Binder variants against a twin-arginine translocation signal domain-containing protein from Bradyrhizobium

The target is a twin-arginine translocation signal domain-containing protein from Bradyrhizobium, and the sequence used may be one domain of it.

Target sequence: MSNAVTPGATVTLAQNLIDSPTTKPSRRAFLSAAVFAAAGTALSAGDGVAVEGKPDPIFAVIERHRAAYAAYDATLGEDELEERIPFELRQSSFFDAQRGDPHWRVPTDHPDWIAHIEESARAQCEEEEAATELVSTEGLTPAGAVALLAYARDREDRGDQWPNFEEGSWLYLMLCRAVEALAVSA

Starting binder sequence, a 63-residue minibinder: MKKKELSKEELKKKVEELREEAEELMKTYKELYYEEGGKDQSKEKLIEFIEKLEEELIKAMKK

Structure prediction before any mutation:
């Protein structure tokens, strides 16, 4: 990773969240490619025990992610903090906090900045977990698959970013879940 | 018209074709990502495919 902030040339992909280039922590999570959990890490979270009425858990998973994203989005308005807090007291790192690096906190920072970074990192991690659950939920009913597709489309229309840098991976897996739902509805 | 139900094998083939189409769509999405106008073009194709899937799923719900 270089410090080169591409001067906005062709970085239109994440344009909505990059209009604040100053000290704002990048939403870009570090990518451990394996963290995308499609490979058996936390994928067994599916609660297949609903034998019974076969309620489709995807509806609750969608609402969990919607709430998690809203909570994270609420932490992104840093303008007031940046007006109040001198740059030298805003050195604690969102990126390090997000990945659990215990050195993320600079003890001499303004306490409001430290609290902000801590909450933003917590909220982003919850949003990432909820997004992982979206693509890990198997056995969608046709109605659940329609709901998932509508949710994904709505987010794309608004330009909302998914947790990783390459949003296509999330979309591809959601499309696959919907195709699978069609297969079993036969 | 009385729609002939697809056999299990015919449905599996249709699903595999849709999966391959989704894979090609996402590959194209990544390739066009940095091109002028490519993001908008890719989104349009993505939405078209999503609508196609929604229609098929809705048909499945009616059965």
């Amino acid at each position: 990773m270089s410090n080169a902030v591409t001067p906005g040339a062709t970085v239109t992909l994440a344009q909505n969240l990059i209009d604040s280039p100053t000290t704002k922590p990048s939403r870009r999570a570090f990518l451990s490619a394996a963290v995308f959990a499609a490979a058996g890490t936390a994928l067994s979270a599916g609660d297949g025990v609903a034998v019974e009425g076969k309620p489709d858990p995807i509806f609750a998973v969608i609402e969990r992610h919607r709430a998690a994203y809203a909570a994270y989005d609420a932490t992104l308005g840093e303008d007031e903090l940046e007006e109040r807090i001198p740059f030298e007291l805003r050195q604690s790192s969102f990126f390090d906090a997000q990945r659990g690096d215990p050195h993320w906190r600079v003890p001499t920072d303004h306490p409001d900045w430290i609290a902000h970074i801590e909450e933003s990192a917590r909220a982003q991690c919850e949003e990432e977990e909820a997004a992982t659950e979206l693509v890990s939920t198997e056995g969608l009913t046709p109605a659940g698959a329609v709901a998932l597709l509508a949710y994904a489309r709505d987010r794309e229309d608004r330009g909302d970013q998914w947790p990783n840098f390459e949003e296509g991976s999330w979309l591809y897996l959601m499309l696959c879940r919907a195709v699978e739902a069609l297969a079993v509805s036969a | 018209m009385k729609k002939k139900e697809l056999s299990k094998e015919e449905l599996k083939k249709k699903v595999e074709e849709l999966r391959e189409e989704a894979e090609e769509l996402m590959k194209t999405y990544k390739e066009l990502y940095y091109e002028e106008g490519g993001k908008d073009q890719s989104k349009e194709k993505l939405i078209e495919f999503i609508e196609k899937l929604e229609e098929e799923l809705i048909k499945a719900m009616k059965k």

Every structure and outcome below is a structure prediction model's opinion of the interface; nothing here was measured in a laboratory.

1. The first variant carries four mutations: Y33F near the end of the binder's helix 1, and F49Y, I50V and E54D along helix 2. In the parent sequence, here the starting binder, Y33 has no lasting contact with the target. F49 packs against the target's L175, I50 against L149, and E54 rests on L149 while forming a salt bridge with R153. The predicted binding outcome for the four together, with the parent sequence as the point of comparison, is a large loss. The model no longer settles on a definite docked arrangement, so there are no new contacts to read. Shorter side chains at 50 and 54 may give up some reach toward L149 and R153, but the mutations came as a set and none can be blamed alone. The parent sequence is unchanged.

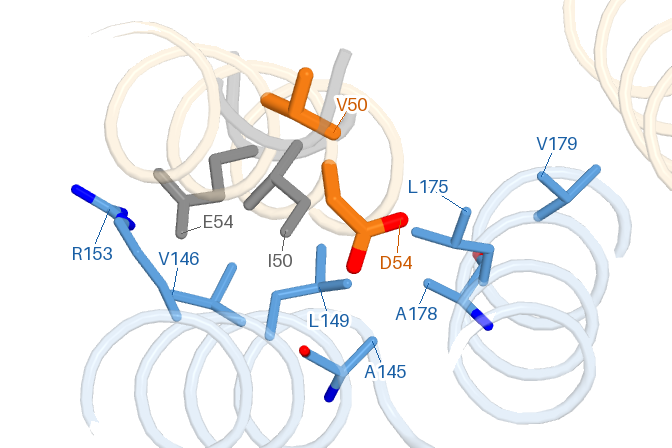
Close-up of I50V and E54D, with the variant laid onto the earlier design's pose: old side chains gray, new ones orange, and target residues A145, V146, L149, R153, L175, A178 and V179 blue. Only one of the repeated predictions is pictured each time, with dashes for its possible hydrogen bonds; only those that persist from model to model count as bonds in the text.

2. The next variant has one mutation, L53F, in the middle of helix 2. L53 sits against two nonpolar residues of the target, L149 and V179. The predicted effect of L53F on target engagement is a large reduction relative to the parent sequence. Again the model finds no docked arrangement it can commit to, so the fate of the new ring is unknown. A plausible reading is that phenylalanine, bulkier than leucine, does not fit the space between those two residues. The mutation is dropped.

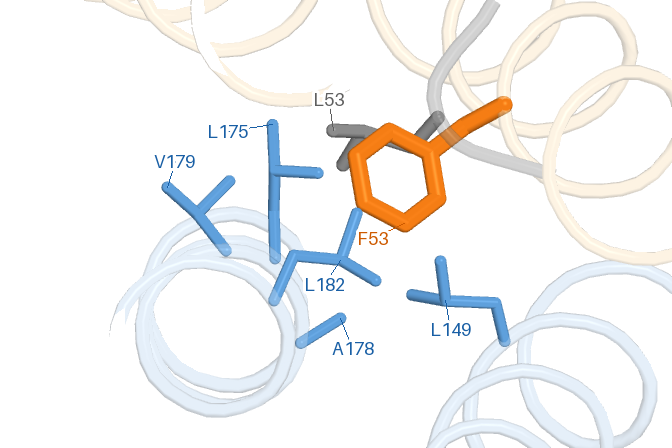
Close-up of L53F, with target residues L149, L175, A178, V179 and L182 drawn.

3. L46W also falls on helix 2, nearer its start. L46 makes only light contact with the target's E156, L171 and L175. For this variant, predicted affinity is at parity with the parent sequence. W46 now packs firmly on L171, while elsewhere M26 picks up S169 but lets go of L171, and A22 loses L175. The larger aromatic surface probably gains contact at one spot at the expense of its neighbors, which would fit a level result. The parent sequence keeps L46.

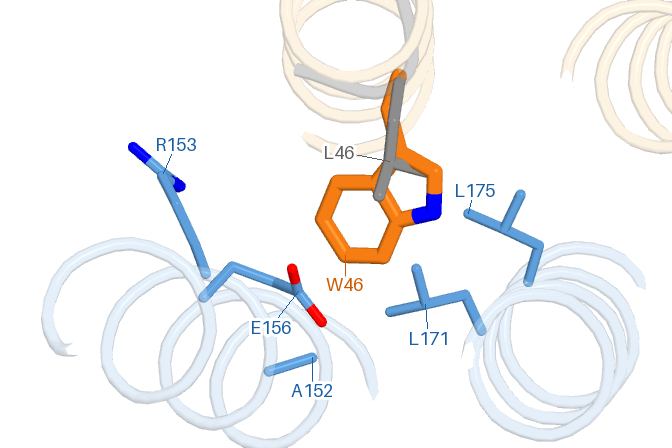
Close-up of L46W, with target residues A152, R153, E156, L171 and L175 drawn.

4. E56P places a proline within helix 2, where E56 lies against the target's L182. Binding after E56P is predicted to be weaker. P56 still touches L182, so the local contact survives. The changes are spread out: K43 gains a salt bridge with E156, L46 reaches L171 and I50 reaches L175, but R19 loses its salt bridge with E180, A22 loses L175 and M26 loses L171. Proline fits poorly inside a helix, so the likely cost is to the binder's own backbone rather than to the contact at 56. E56 stays.

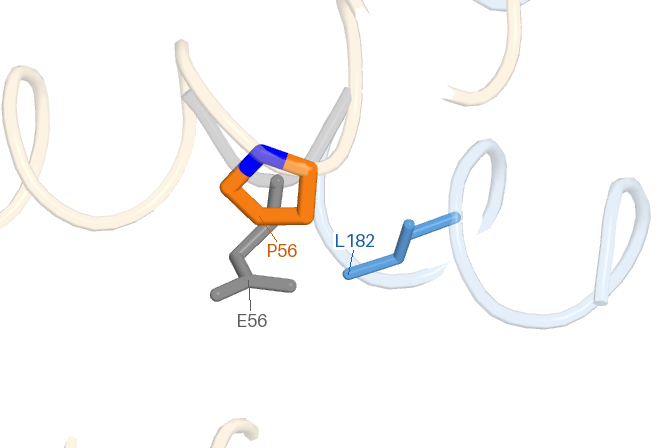
Close-up of E56P, with target residue L182 drawn.

5. K30E reverses a charge toward the end of helix 1. K30 only grazes the target's S169. With E30 in the binder, the variant is likely on par with the parent sequence. E30 makes no lasting contact with the target. So little rests on K30 in this pose that even a reversed charge seems to cost nothing. The mutation is not carried forward.

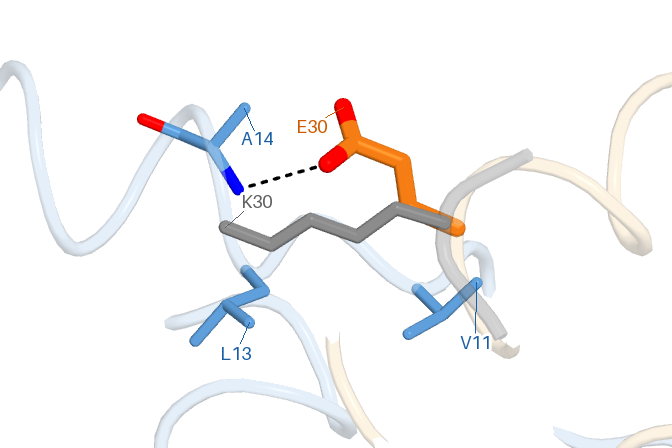
Close-up of K30E, with the old binder laid onto the new pose and target residues V11, L13 and A14 drawn.

6. K39R is a conservative mutation just before helix 2 gets under way, swapping one positively charged side chain for another. K39 has no lasting contact with the target. The predicted binding outcome for K39R, compared with the parent sequence, is a gain. R39 comes no closer than a light touch on the target's Q161, and no other contact changes. The contacts therefore do not explain the improvement. K39R is carried forward, and the parent sequence now has R39.

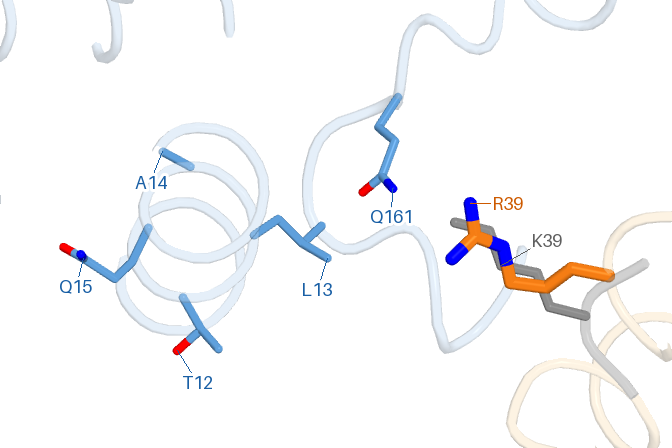
Close-up of K39R, with target residues T12, L13, A14, Q15 and Q161 drawn.

7. Y33H returns to position 33, this time alone. In the current parent sequence Y33 packs on the target's F165. The predicted effect of Y33H on target engagement is negligible: it is comparable to the parent sequence. H33 holds no lasting contact, so the packing on F165 disappears without a visible penalty. That contact is probably peripheral, adding little to the whole. Y33 remains in the parent sequence.

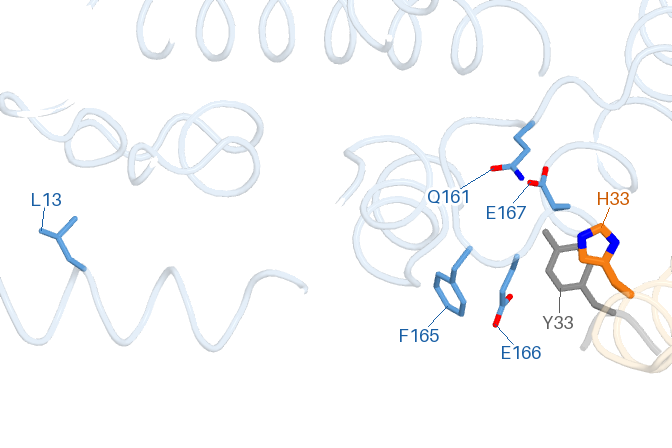
Close-up of Y33H, with target residues L13, Q161, F165, E166 and E167 drawn.

8. E23Q removes a negative charge from the middle of helix 1 while keeping nearly the same size and shape. E23 packs on the target's Y172. Predicted affinity for this variant is at parity with the parent sequence. Q23 packs on Y172 just as E23 does. The contact seems to depend on the length of the side chain rather than on its negative charge. The parent sequence keeps E23.

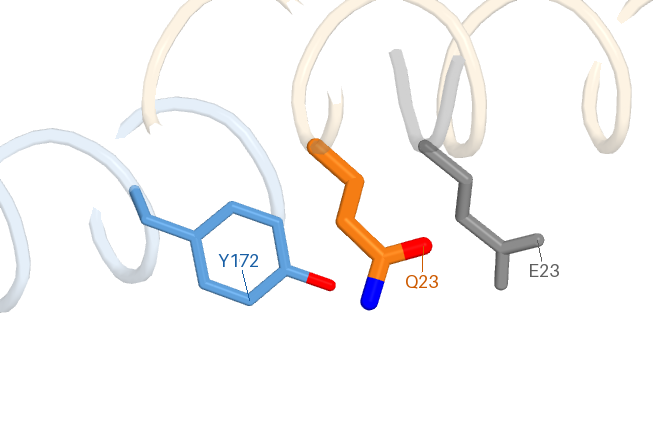
Close-up of E23Q, with target residue Y172 drawn.

9. V15F enlarges a nonpolar side chain in the first half of helix 1. V15 packs on the target's V179, L182 and A183. Binding after V15F is predicted to be stronger. F15 keeps L182 and A183, gives up V179 and adds A186. Farther along the helix, Y29 now packs on E167 and K30 makes a hydrogen bond to S169. The likely benefit is a larger nonpolar surface against a nonpolar patch, though the distant changes may contribute. V15F joins K39R in the parent sequence.

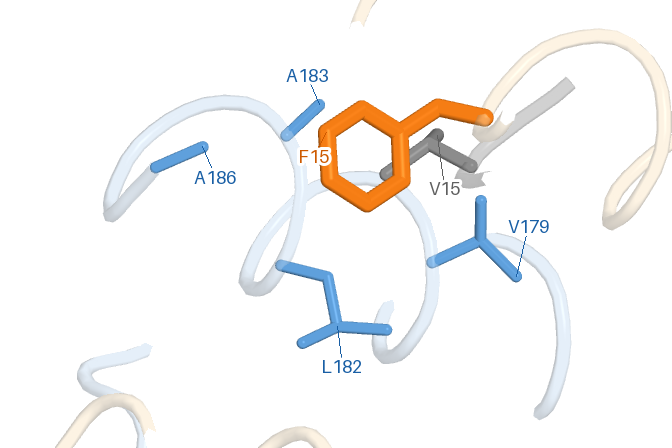
Close-up of V15F, with target residues V179, L182, A183 and A186 drawn.

10. R19S replaces a long, positively charged side chain on helix 1 with a short, neutral one. In this parent sequence R19 lies only loosely against the target's Y172, V179 and E180. The R19S variant is likely a much poorer binder than the parent sequence. S19 keeps just a faint touch on V179. L46 gains packing on L171, while K30 loses its hydrogen bond to S169. Serine has neither the charge to attract E180 nor the length to cover its neighbors, which probably matters, although the drop is larger than such light contacts would suggest. R19 stays.

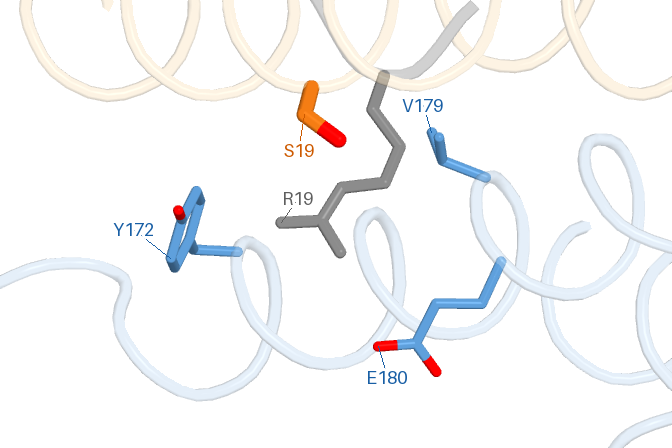
Close-up of R19S, with target residues Y172, V179 and E180 drawn.

11. Y29M exchanges an aromatic residue for a flexible nonpolar one in the second half of helix 1. Y29 hydrogen-bonds to the target's E156 and packs on E167, G168 and L171. The predicted binding outcome for Y29M, against the parent sequence, is a loss. M29 retains only a slight touch on L171. Nearby, M26 lets go of L175, K30 loses its bond to S169 and Y33 loses E167. Methionine lacks the hydroxyl group that lets tyrosine both pack and hydrogen-bond, which probably accounts for part of the loss. The parent sequence keeps Y29.

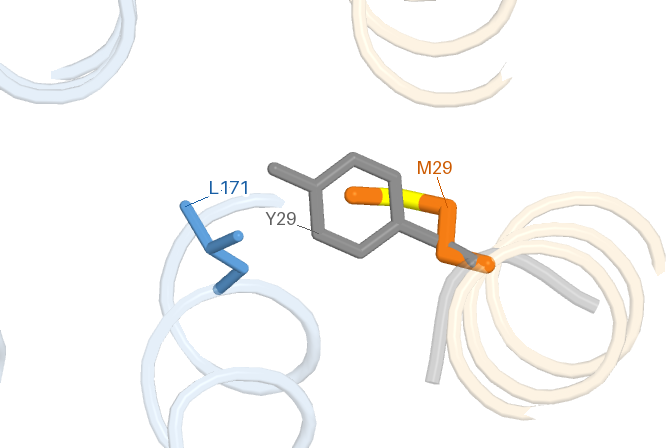
Close-up of Y29M, with the old binder laid onto the new pose and target residue L171 drawn.

12. K30V revisits position 30, now with a nonpolar side chain. K30 packs on the target's G168 and hydrogen-bonds to S169. The predicted effect of K30V on target engagement is a reduction relative to the parent sequence. V30 packs on E167 instead, and the binder shifts on the target. Y29 and Y33 both lose E167, and R39 loses a salt bridge with E156. Valine cannot form the side-chain hydrogen bond, and it sets a nonpolar group beside an acidic residue; K30E, which stayed polar, came out level in an earlier parent sequence. K30 is retained.

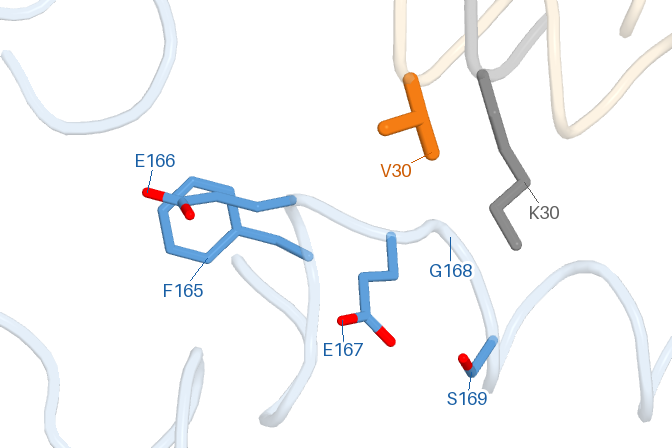
Close-up of K30V, with target residues F165, E166, E167, G168 and S169 drawn.

13. This variant combines F15A and E23K on helix 1 with I47F and F49Y on helix 2. F15 packs on the target's L182, A183 and A186, E23 on Y172, I47 on R153 and F49 on L175. Predicted affinity shows a gain over the parent sequence. A15 keeps only A183, K23 stays on Y172 and Y49 stays on L175, while F47 spreads from R153 to E156 and D157. L53 also gains A178, and Y29 trades E167 for packing on E156; M26 loses L175 and K30 its bond to S169. The broader ring at 47 may more than repay what A15 gives up, but no single mutation can be credited. All four are carried forward.

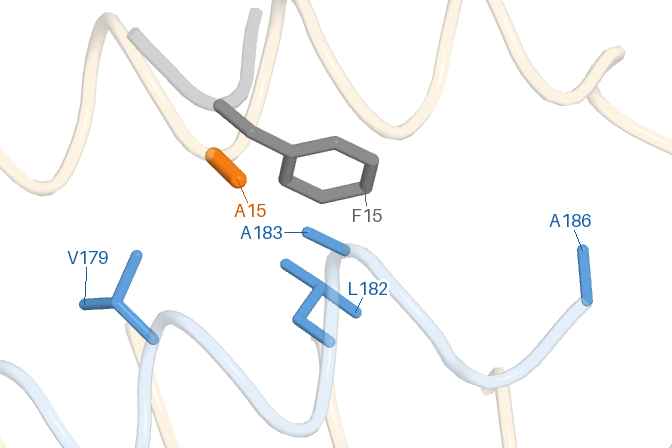
Close-up of F15A, with target residues V179, L182, A183 and A186 drawn.

14. Another set of four follows: L11K on helix 1, with K43H, Y49H and E54D on helix 2. L11 packs on the target's L182 and A186, and Y49 on L175. K43 packs on E156 and forms a salt bridge with D157, while E54 packs on L149 and pairs with R153. Binding after these mutations is predicted to be much weaker. The model offers no dependable docked arrangement, so the new side chains cannot be placed. Putting a charged lysine where leucine met nonpolar residues is one likely problem, but the four are not separated. None is kept.

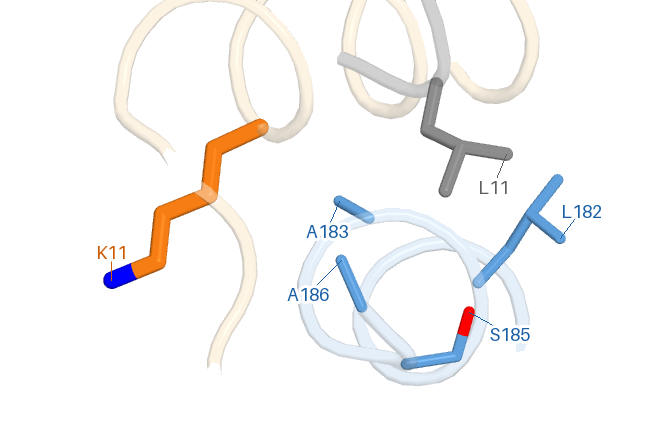
Close-up of L11K, with the variant laid onto the earlier design's pose and target residues L182, A183, S185 and A186 drawn.

15. E35Q neutralizes a charge in the loop between the helices. E35 has no lasting contact with the target. With Q35, the binder is likely on par with the parent sequence. Q35 makes no lasting contact either, and no other contact changes. The position probably lies too far from the target for its charge to matter much. E35 stays.

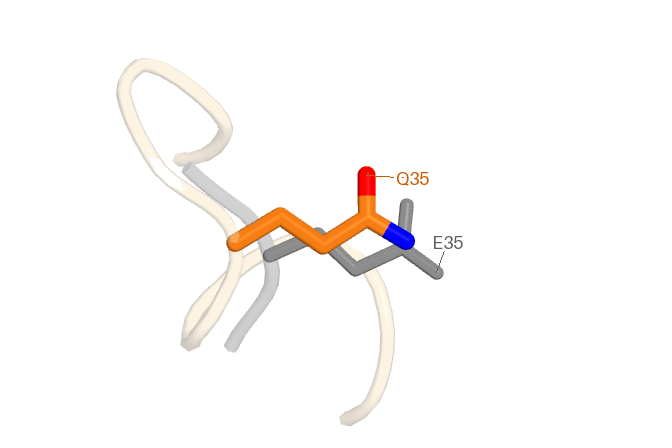
Close-up of E35Q, where no target residue is close enough to be drawn.

16. Y34A trims a large aromatic side chain to a methyl group at the end of helix 1. Y34 just brushes the target's F165. The predicted binding outcome for Y34A, with the parent sequence as the point of comparison, is a wash. A34 touches nothing on the target. Because the ring had so little contact to begin with, its removal probably costs little. The parent sequence keeps Y34.

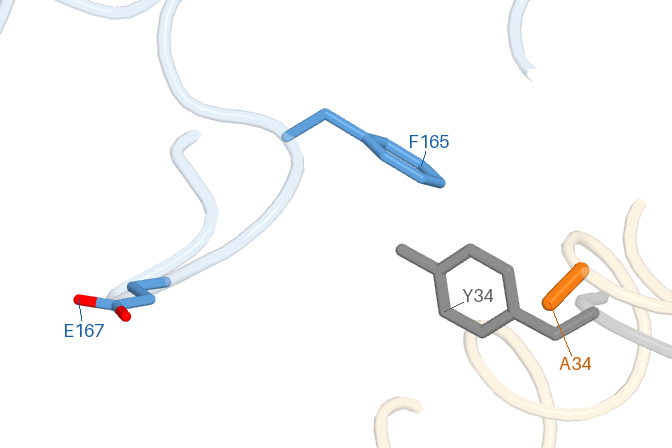
Close-up of Y34A, with target residues F165 and E167 drawn.

The best design overall is the parent sequence that emerged from the thirteenth variant. It differs from the starting binder by V15A, E23K, K39R, I47F and F49Y, and it is predicted to bind far better than that start.

Final binder sequence: MKKKELSKEELKKKAEELREEAKELMKTYKELYYEEGGRDQSKEKLFEYIEKLEEELIKAMKK

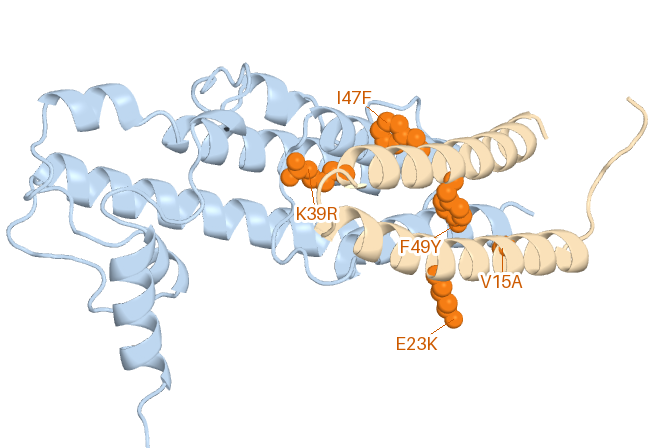
The whole final complex, with the target pale blue, the binder pale orange and the side chains that differ from the start shown as orange spheres.

What the predictions favor for this target is a two-helix binder with a nonpolar core and charged or polar groups around it. On helix 2, L53 faces the target's L149, A178 and V179, and leucine suits it better than phenylalanine. L57 and M61 cover P142 and its nonpolar neighbors, but were never varied. On helix 1, L11 meets L182 and A186; a nonpolar residue looks sensible there, though lysine was tried only within a failing set. Position 15 accepts small or large nonpolar side chains: phenylalanine beat valine on its own, while alanine came in with three other mutations.

Around that core, position 19 calls for a long, positively charged residue near E180, and position 29 for tyrosine, which can pack and also hydrogen-bond to E156. E54 pairs with R153, and keeping glutamate is the cautious choice, since both sets containing E54D fared badly. Phenylalanine at 47, beside R153, E156 and D157, is promising but unproven alone. Arginine at 39 helps for reasons the contacts do not show.

Some positions are forgiving. Position 23 keeps its contact with Y172 as glutamate, glutamine or lysine, L46 can become tryptophan at no predicted cost, and single mutations at 33, 34 and 35 change little. The things to avoid are proline at 56 within helix 2, extra bulk at 53, a short neutral residue at 19, loss of the tyrosine at 29 and a nonpolar residue at 30.